The target is a DUF4288 domain-containing protein from Actinomycetes, possibly a single domain of it, and the binder is a nanobody.

Target sequence: MSDQVGGWYSVRCIFRWTTWQDTPFEERILLWQAQSLRDAIALAESEAREYAQGNQVDYVGLAQAYALPTANEIGSGVEVFSLLRDSELPPDEYLSSYFDTGRERLGDLDPEDA

Starting nanobody: EVQLQASGGGLVQPGGSLRLSCAASGITYIPSHTSWYRQAPGKQREVVATIFSSGQTLYQDSVEGRFTISRDMAKNTVYLQMNSLKPEDTAVYFCNAFITYGSSKNYWGQGTQVTVSS

Here is the predicted structure of the unmutated complex.
């Protein structure tokens, strides 16, 4: 039997808030300590179902699972996500097509943006 | 031990205002989200408003523009400002927080009664 504590994994699960007229999607990324990617996914999906049961939101599915390149501790500067995406878009169009689309909901956290 | 304490309910006339408070104790990190639910007699509990750790908010259509959810991080308290109250807003209001440190858990406060009647 391995005597290692287990690795760290980042898992993104997708949810939809279906009791609302606009039915927005929510993406949640959680970190899990586990013996394998398979075990981390099982932990993440168990949490996702609990999250959905306690709130009026549906669990849609798992988007990504990622083994972190860290040993034992999560700290400042730890990489928790890395994705390569093929695209022919120029950089500014890439950002506005995938990230700052104008369709992200925003809170009132920065009064200078008001 | 995590505890949520909801307060601020009462009896008001239509068109009136109330501010509900949900004070959290026993937490180390802010919740993933905090929500206000309401339950009228004989009806299912329904979510009214949600504020996420990011500061993003969701509102039920029937309250949007009348209710505002907000957070005071220093006091670990989430508020629901309810304006232009209508008789159909009459319900017991509950706060709920989803907290992910350790194991993920939903926590519920005690209900506070809101009655809108002339």
């Amino acid at each position: 039997m391995s005597d290692q504590v287990g690795g760290w994994y980042s898992v993104r699960c997708i949810f939809r808030w279906t009791t609302w007229q606009d039915t927005p999607f929510e993406e949640r990324i959680l970190l899990w300590q586990a013996q394998s990617l398979r075990d981390a996914i099982a932990l993440a999906e168990s949490e996702a179902r609990e999250y959905a049961q306690g709130n009026q939101v549906d669990y849609v599915g798992l988007a990504q699972a990622y083994a972190l390149p860290t040993a034992n501790e999560i700290g400042s500067g730890v990489e928790v996500f890395s994705l390569l995406r093929d695209s022919e878009l120029p950089p500014d169009e890439y950002l506005s097509s995938y990230f700052d689309t104008g369709r992200e909901r925003l809170g009132d956290l920065d009064p200078e943006d008001a | 031990e995590v505890q949520l304490q909801a307060s601020g309910g009462g009896l008001v006339q239509p068109g009136g205002s109330l501010r509900l408070s949900c004070a959290a104790s026993g937490i180390t990190y802010i919740p993933s989200h905090t929500s206000w639910y309401r339950q009228a007699p004989g009806k299912q509990r329904e979510v009214v408003a949600t504020i996420f750790s990011s500061g993003q908010t969701l509102y039920q259509d029937s309250v949007e523009g009348r209710f505002t959810i907000s957070r005071d991080m220093a006091k670990n308290t989430v508020y629901l400002q309810m304006n232009s109250l209508k008789p159909e807003d009459t319900a017991v209001y509950f706060c709920n927080a989803f907290i992910t440190y350790g194991s993920s858990k939903n926590y519920w406060g005690q209900g506070t009664q809101v009655t809108v009647s002339s």

The target's site includes an aromatic patch around loop residues Trp17 and Trp20, a helical stretch bearing Glu47, Glu50, Tyr51, Gly54 and Asn55, strand residues Glu26 and Arg28, and a loop from Arg105 to Asp108. Numbering runs sequentially along each chain rather than by an antibody scheme.

Every mutation is made in the working design, the best nanobody so far. All structures, and the direction of every change in binding, come from computation and have not been checked by measurement.

## Trial 1

What does His33Asp, in CDR1, do to the starting design?

It is predicted to impair binding and is dropped. His33 rests against target Trp17, Tyr51 and Asn55 and hydrogen-bonds to Tyr51 and Asn55. With aspartate, the nanobody cannot be placed reliably. A short, charged side chain probably suits these aromatic neighbors poorly.

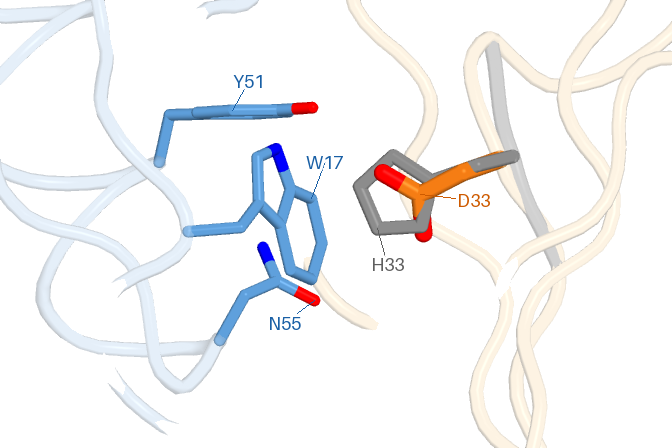
His33Asp is overlaid on the earlier pose, with the old side chain gray, the new one orange, and target Trp17, Tyr51 and Asn55 blue. Throughout, dashed lines are the polar contacts of just the one model drawn; the discussion ignores those that don't recur across predictions.

## Trial 2

How does His33Ser fare at the same position?

It brings a predicted loss, so histidine stays. Again no dependable binding arrangement emerges. Serine is neutral, which suggests that losing the ring's packing surface is costly even without an added charge.

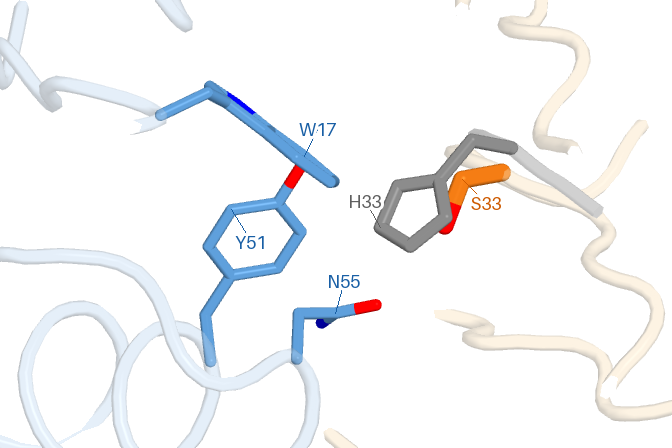
His33Ser is shown beside target Trp17, Tyr51 and Asn55.

## Trial 3

What follows from Gln56Thr and Leu58Ile in CDR2?

Predicted binding is essentially unchanged, and neither is kept. Thr56 preserves glutamine's contacts with target Arg105 and Leu106 and adds hydrogen bonds to the backbone of Arg105 and Gly107. Ile58 still meets target Trp20, Pro24 and Arg105 but loses Trp17. The effects may offset each other.

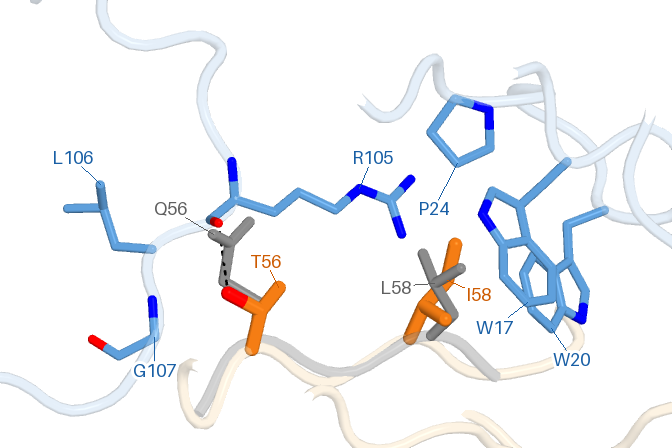
Gln56Thr and Leu58Ile appear with target Trp17, Trp20, Pro24 and Arg105 to Gly107.

## Trial 4

What happens when His33Ile is paired with Leu58Met?

The pair is predicted to improve binding and enters the working design. Ile33 gives up histidine's hydrogen bonds but still packs against target Trp17, Tyr51 and Asn55. Met58 keeps target Trp17 and Trp20 while leaving Pro24 and Arg105. Among other shifts, binder Asn106 gains a hydrogen bond to the backbone of target Gly54. Nonpolar side chains plausibly suit these aromatic surfaces, though neither mutation can be credited alone.

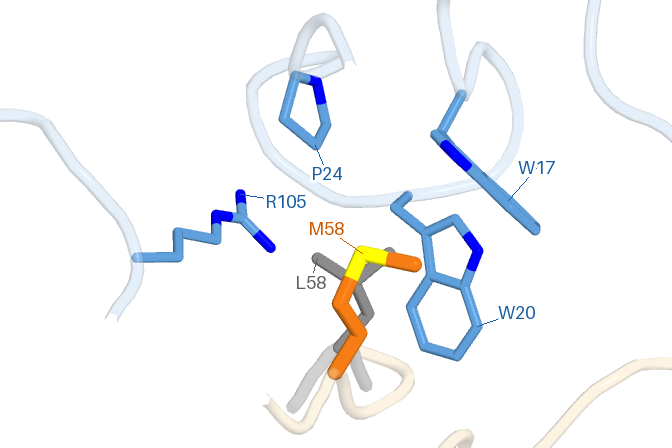
Leu58Met is shown with target Trp17, Trp20, Pro24 and Arg105.

## Trial 5

How does the working design respond to Gln56Arg and Tyr59Phe in CDR2?

The calculation disfavors them, and they are set aside. Gln56 lies along target Arg105, Leu106 and Gly107; arginine loses Gly107 and brings its positive charge close to Arg105. Binder Phe52 also loses target Glu26, while position 59 only grazes target Trp20 with either ring. Charge repulsion is a likely contributor.

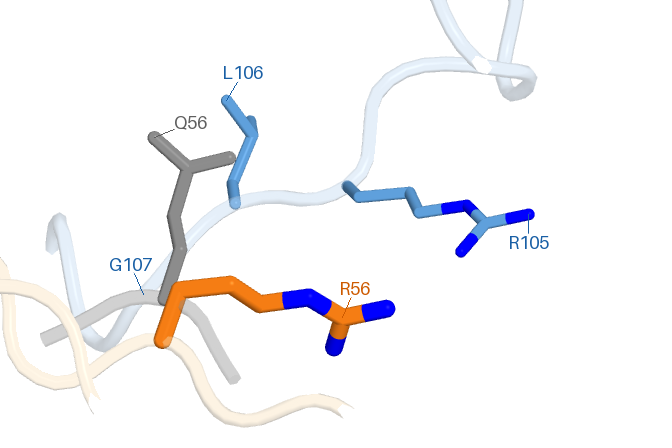
Gln56Arg appears beside target Arg105, Leu106 and Gly107.

## Trial 6

What is the effect of Thr100Ser in CDR3?

It gives a predicted gain and is carried forward. Both side chains only brush target Arg28 and Glu47, with serine also skimming Leu30. Binder Phe98 picks up target Glu47 and loses Asn55, while binder Gln56 loses target Leu106 and Gly107. Removing a methyl group may let CDR3 settle differently, but the contacts give no clear explanation.

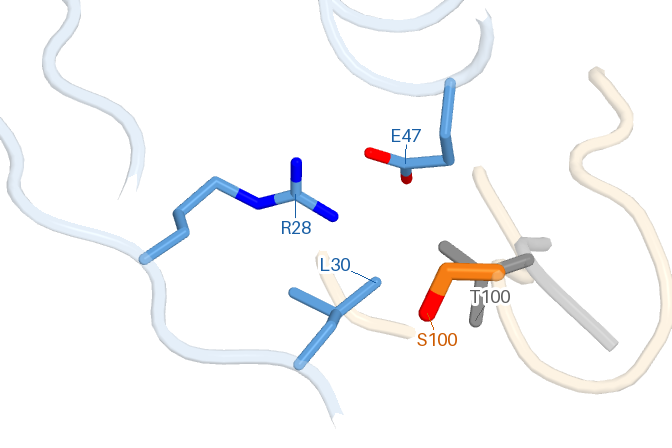
Thr100Ser is shown with target Arg28, Leu30 and Glu47.

## Trial 7

How do Ser32Pro in CDR1 and Tyr59Ile in CDR2 fare together?

They are predicted to impair binding and are discarded. Before and after, position 32 has only marginal contact with target Arg28 and Tyr51, as does position 59 with target Trp20. The contacts do not explain the loss; proline's rigidity or the missing tyrosine ring might disturb the nanobody's own shape.

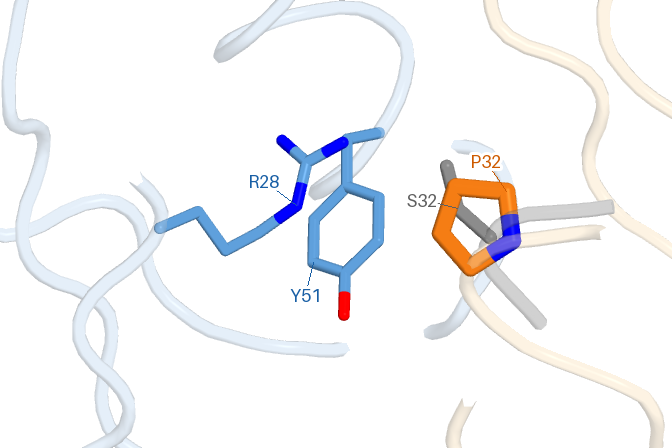
Ser32Pro appears with target Arg28 and Tyr51.

## Trial 8

What comes of Gly55Phe in CDR2 with Ser104Leu in CDR3?

The pair is about neutral in the calculation, so the working design stands. Leu104 lies against target Glu47 and Glu50, where serine has no consistent contact. Phe55, like glycine, hardly reaches the target loop around Gly107. Nonpolar bulk may offer little beside acidic residues.

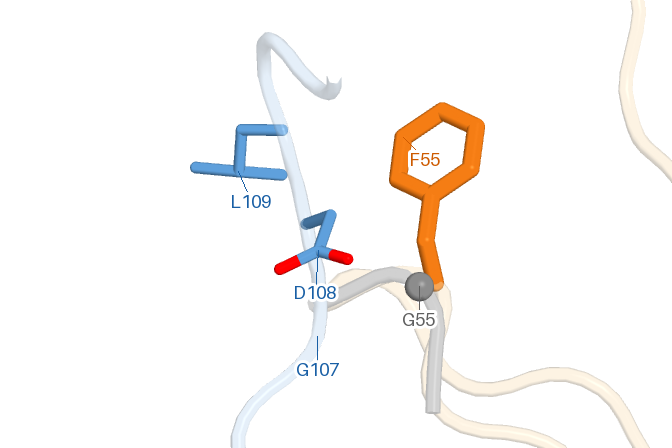
Gly55Phe is shown with target Gly107, Asp108 and Leu109.

## Trial 9

What does Gly55Arg do alongside Phe98Tyr in CDR3?

Predicted binding stays about level, and neither is adopted. Tyr98 keeps phenylalanine's packing against target Glu47, Glu50 and Tyr51 and adds hydrogen bonds to Glu47 and the Tyr51 backbone. Arg55 remains on the fringe. New hydrogen bonds may only repay the cost of taking polar groups out of water.

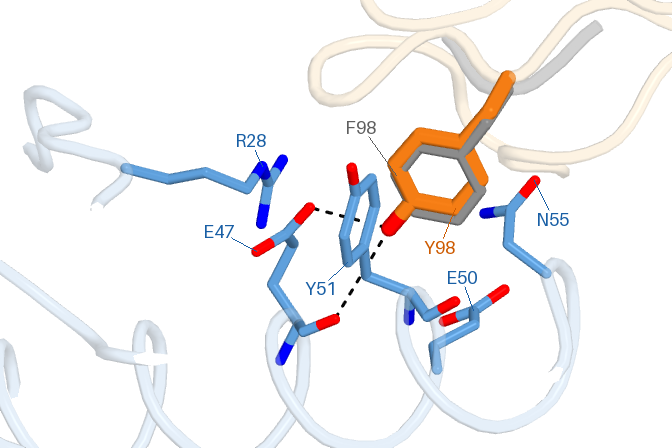
Phe98Tyr appears among target Arg28, Glu47, Glu50, Tyr51 and Asn55.

## Trial 10

How does Ser54Glu, in CDR2, affect the design?

The result is a predicted loss, and serine stays. Serine skims target Gly107 and Leu109, whereas glutamate skims Gly107 and Asp108. A negative charge near Asp108 could be unwelcome, though such faint contacts make this tentative.

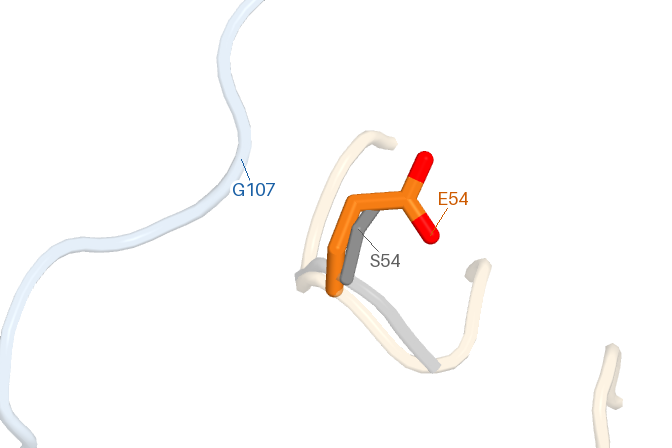
Ser54Glu is shown beside target Gly107.

## Trial 11

What happens with Ile33Asn and Ser100Thr?

The combination is disfavored by the calculation and dropped. Asn33 hydrogen-bonds to target Tyr51 and Asn55 but lacks isoleucine's packing against them and Trp17. Thr100 presses more closely on target Leu30, and binder Phe98 loses target Glu47. This fits a need for packing at position 33, although undoing the favorable Thr100Ser could also account for it.

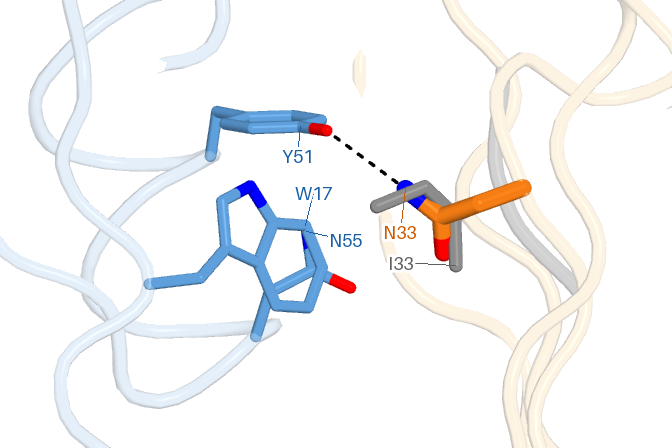
Ile33Asn appears with target Trp17, Tyr51 and Asn55.

## Trial 12

What do Ser54Arg and Tyr59Pro do in CDR2?

They cause a large predicted loss and are rejected. Ser54 only brushes target Gly107 and Leu109, and Tyr59 target Trp20, yet the variant has no trustworthy placement. Proline removes a backbone hydrogen-bond donor and may distort the strand carrying binder Met58, but arginine's share cannot be separated.

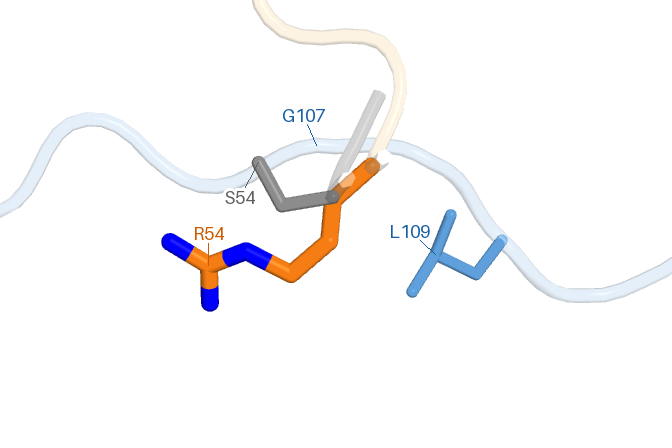
Ser54Arg is shown with target Gly107 and Leu109.

## Trial 13

How does Ser54Trp fare with Phe98Asn?

The calculation favors the pair, and both join the working design. Trp54 lies against target Leu106 and Gly107, a loop serine scarcely reaches. Asn98 keeps target Tyr51, leaves Glu47 and Glu50, and gains Asn55. Binder Ser100 now hydrogen-bonds to target Arg28 and Glu47, and binder Thr50 meets target Trp20. The broad ring may supply packing while the smaller residue 98 makes room for Ser100, but neither mutation is tested alone.

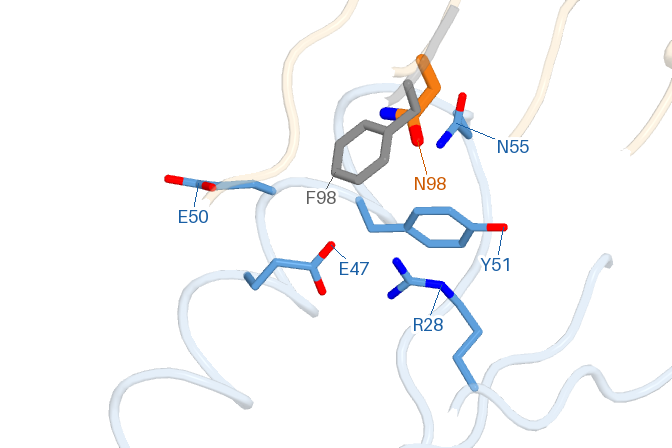
Phe98Asn appears among target Arg28, Glu47, Glu50, Tyr51 and Asn55.

## Trial 14

What results from Gly55Val and Ser100Ala?

They are predicted to impair binding and are not kept. Alanine lacks the hydroxyl that bonds Ser100 to target Arg28 and Glu47. Position 55 stays peripheral, but neighboring Trp54 loses target Leu106 and Gly107, perhaps because valine restricts a turn that glycine allows. Either loss could matter.

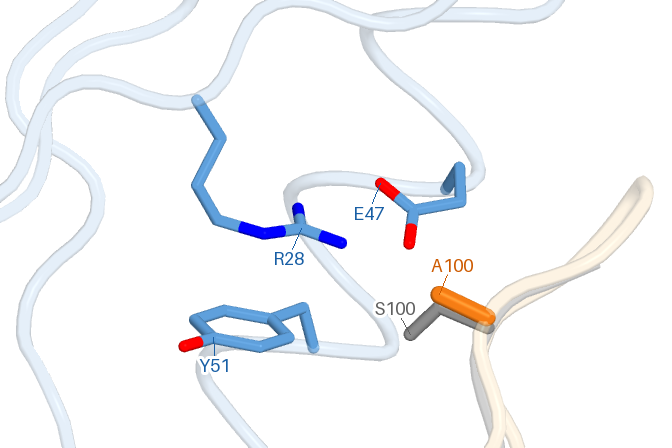
Ser100Ala is shown with target Arg28, Glu47 and Tyr51.

## Trial 15

What is the effect of Thr50Leu in CDR2 with Ser103Arg in CDR3?

A predicted gain brings both into the working design. Leu50 reaches target Trp17 as well as the Trp20 that threonine touches, and binder Gln60 gains contact with Trp20. Arg103 forms a salt bridge with target Glu50, which serine only grazes. Fuller nonpolar packing and complementary charge probably help, in unknown proportions.

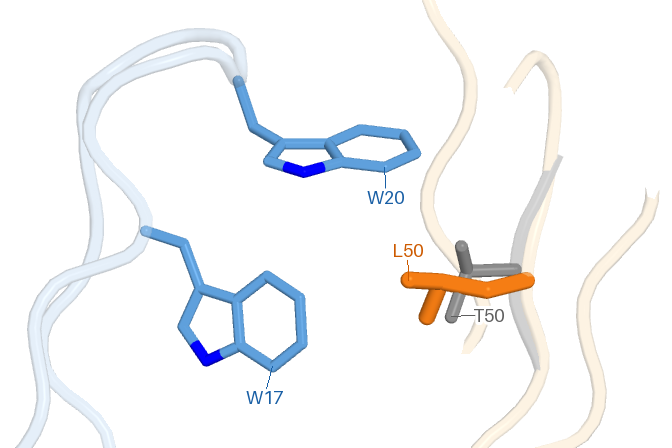
Thr50Leu appears beside target Trp17 and Trp20.

## Trial 16

How do Met58Phe in CDR2 and Asn106Gly in CDR3 fare?

They are predicted to impair binding severely and are discarded. Met58 fits against target Trp17 and Trp20, while Asn106 hydrogen-bonds to target Asn55 and the Gly54 backbone. The variant cannot be positioned with confidence. A rigid ring may fit poorly where methionine can bend, and glycine has no side chain to replace the amide.

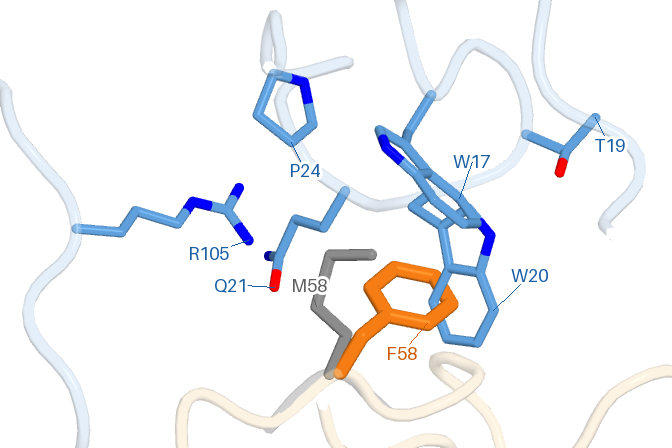
Met58Phe is overlaid on the earlier pose with target Trp17, Thr19, Trp20, Gln21, Pro24 and Arg105.

## Trial 17

What follows from Ser104Arg and Asn106Gln in CDR3?

The predicted loss is large, and neither is kept. In the working design, Ser104 nestles against target Glu47, Glu50 and Tyr51, its backbone hydrogen-bonding to Glu50; arginine makes no lasting contact. Gln106 still touches target Gly54 but lacks asparagine's hydrogen bonds. Binder Ile33 and Asn98 also lose target Asn55, and binder Ser100 its bond to target Glu47. Longer side chains may disrupt the close fit along the helix.

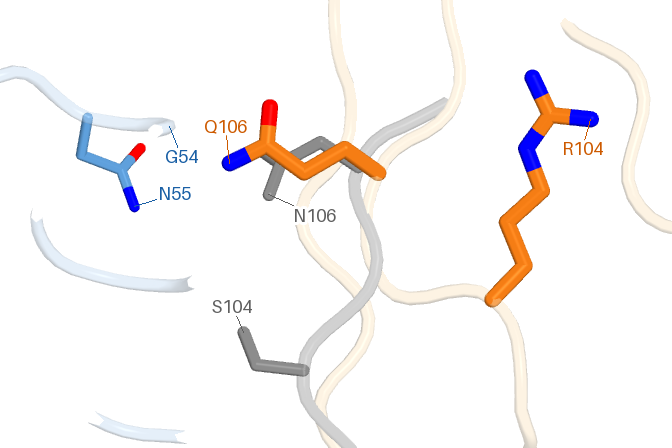
Ser104Arg and Asn106Gln are shown with target Gly54 and Asn55, the old binder overlaid on the new pose.

## What this target wants

The best design carries His33Ile, Thr50Leu, Ser54Trp, Leu58Met, Phe98Asn, Thr100Ser and Ser103Arg. It is predicted to bind far better than the starting nanobody, with a confidently modelled interface.

Final sequence: EVQLQASGGGLVQPGGSLRLSCAASGITYIPSITSWYRQAPGKQREVVALIFSWGQTMYQDSVEGRFTISRDMAKNTVYLQMNSLKPEDTAVYFCNANISYGRSKNYWGQGTQVTVSS

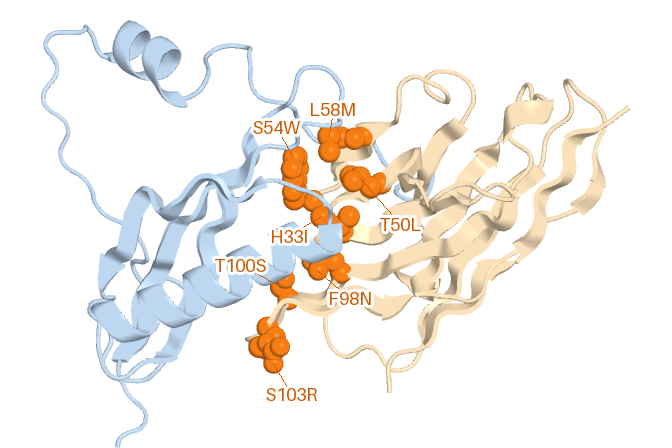
The final complex shows the target in pale blue and the binder in pale orange, with side chains that differ from the start as orange spheres.

The predictions favor nonpolar packing over the target's aromatic residues: binder Ile33 against target Trp17 and Tyr51, and binder Leu50 and Met58 against target Trp17 and Trp20, supported by binder Val47 and Phe52. Binder Trp54 extends the interface to target Gly107.

Along the helix, they favor compact polar residues, namely binder Asn98, Ser100, Ser104 and Asn106, with a positive Arg103 opposite target Glu50. Among the retained mutations, only Thr100Ser is tested alone; the others are supported as pairs.

The calculations disfavor aspartate or serine at binder position 33 and glutamate at 54. Paired mutations also argue, less directly, against positive charge beside target Arg105, proline at binder positions 32 or 59, removing the Ser100 hydroxyl, phenylalanine at 58, arginine at 104 and replacing Asn106. Extra hydrogen bonds or bulk do not by themselves ensure a predicted gain.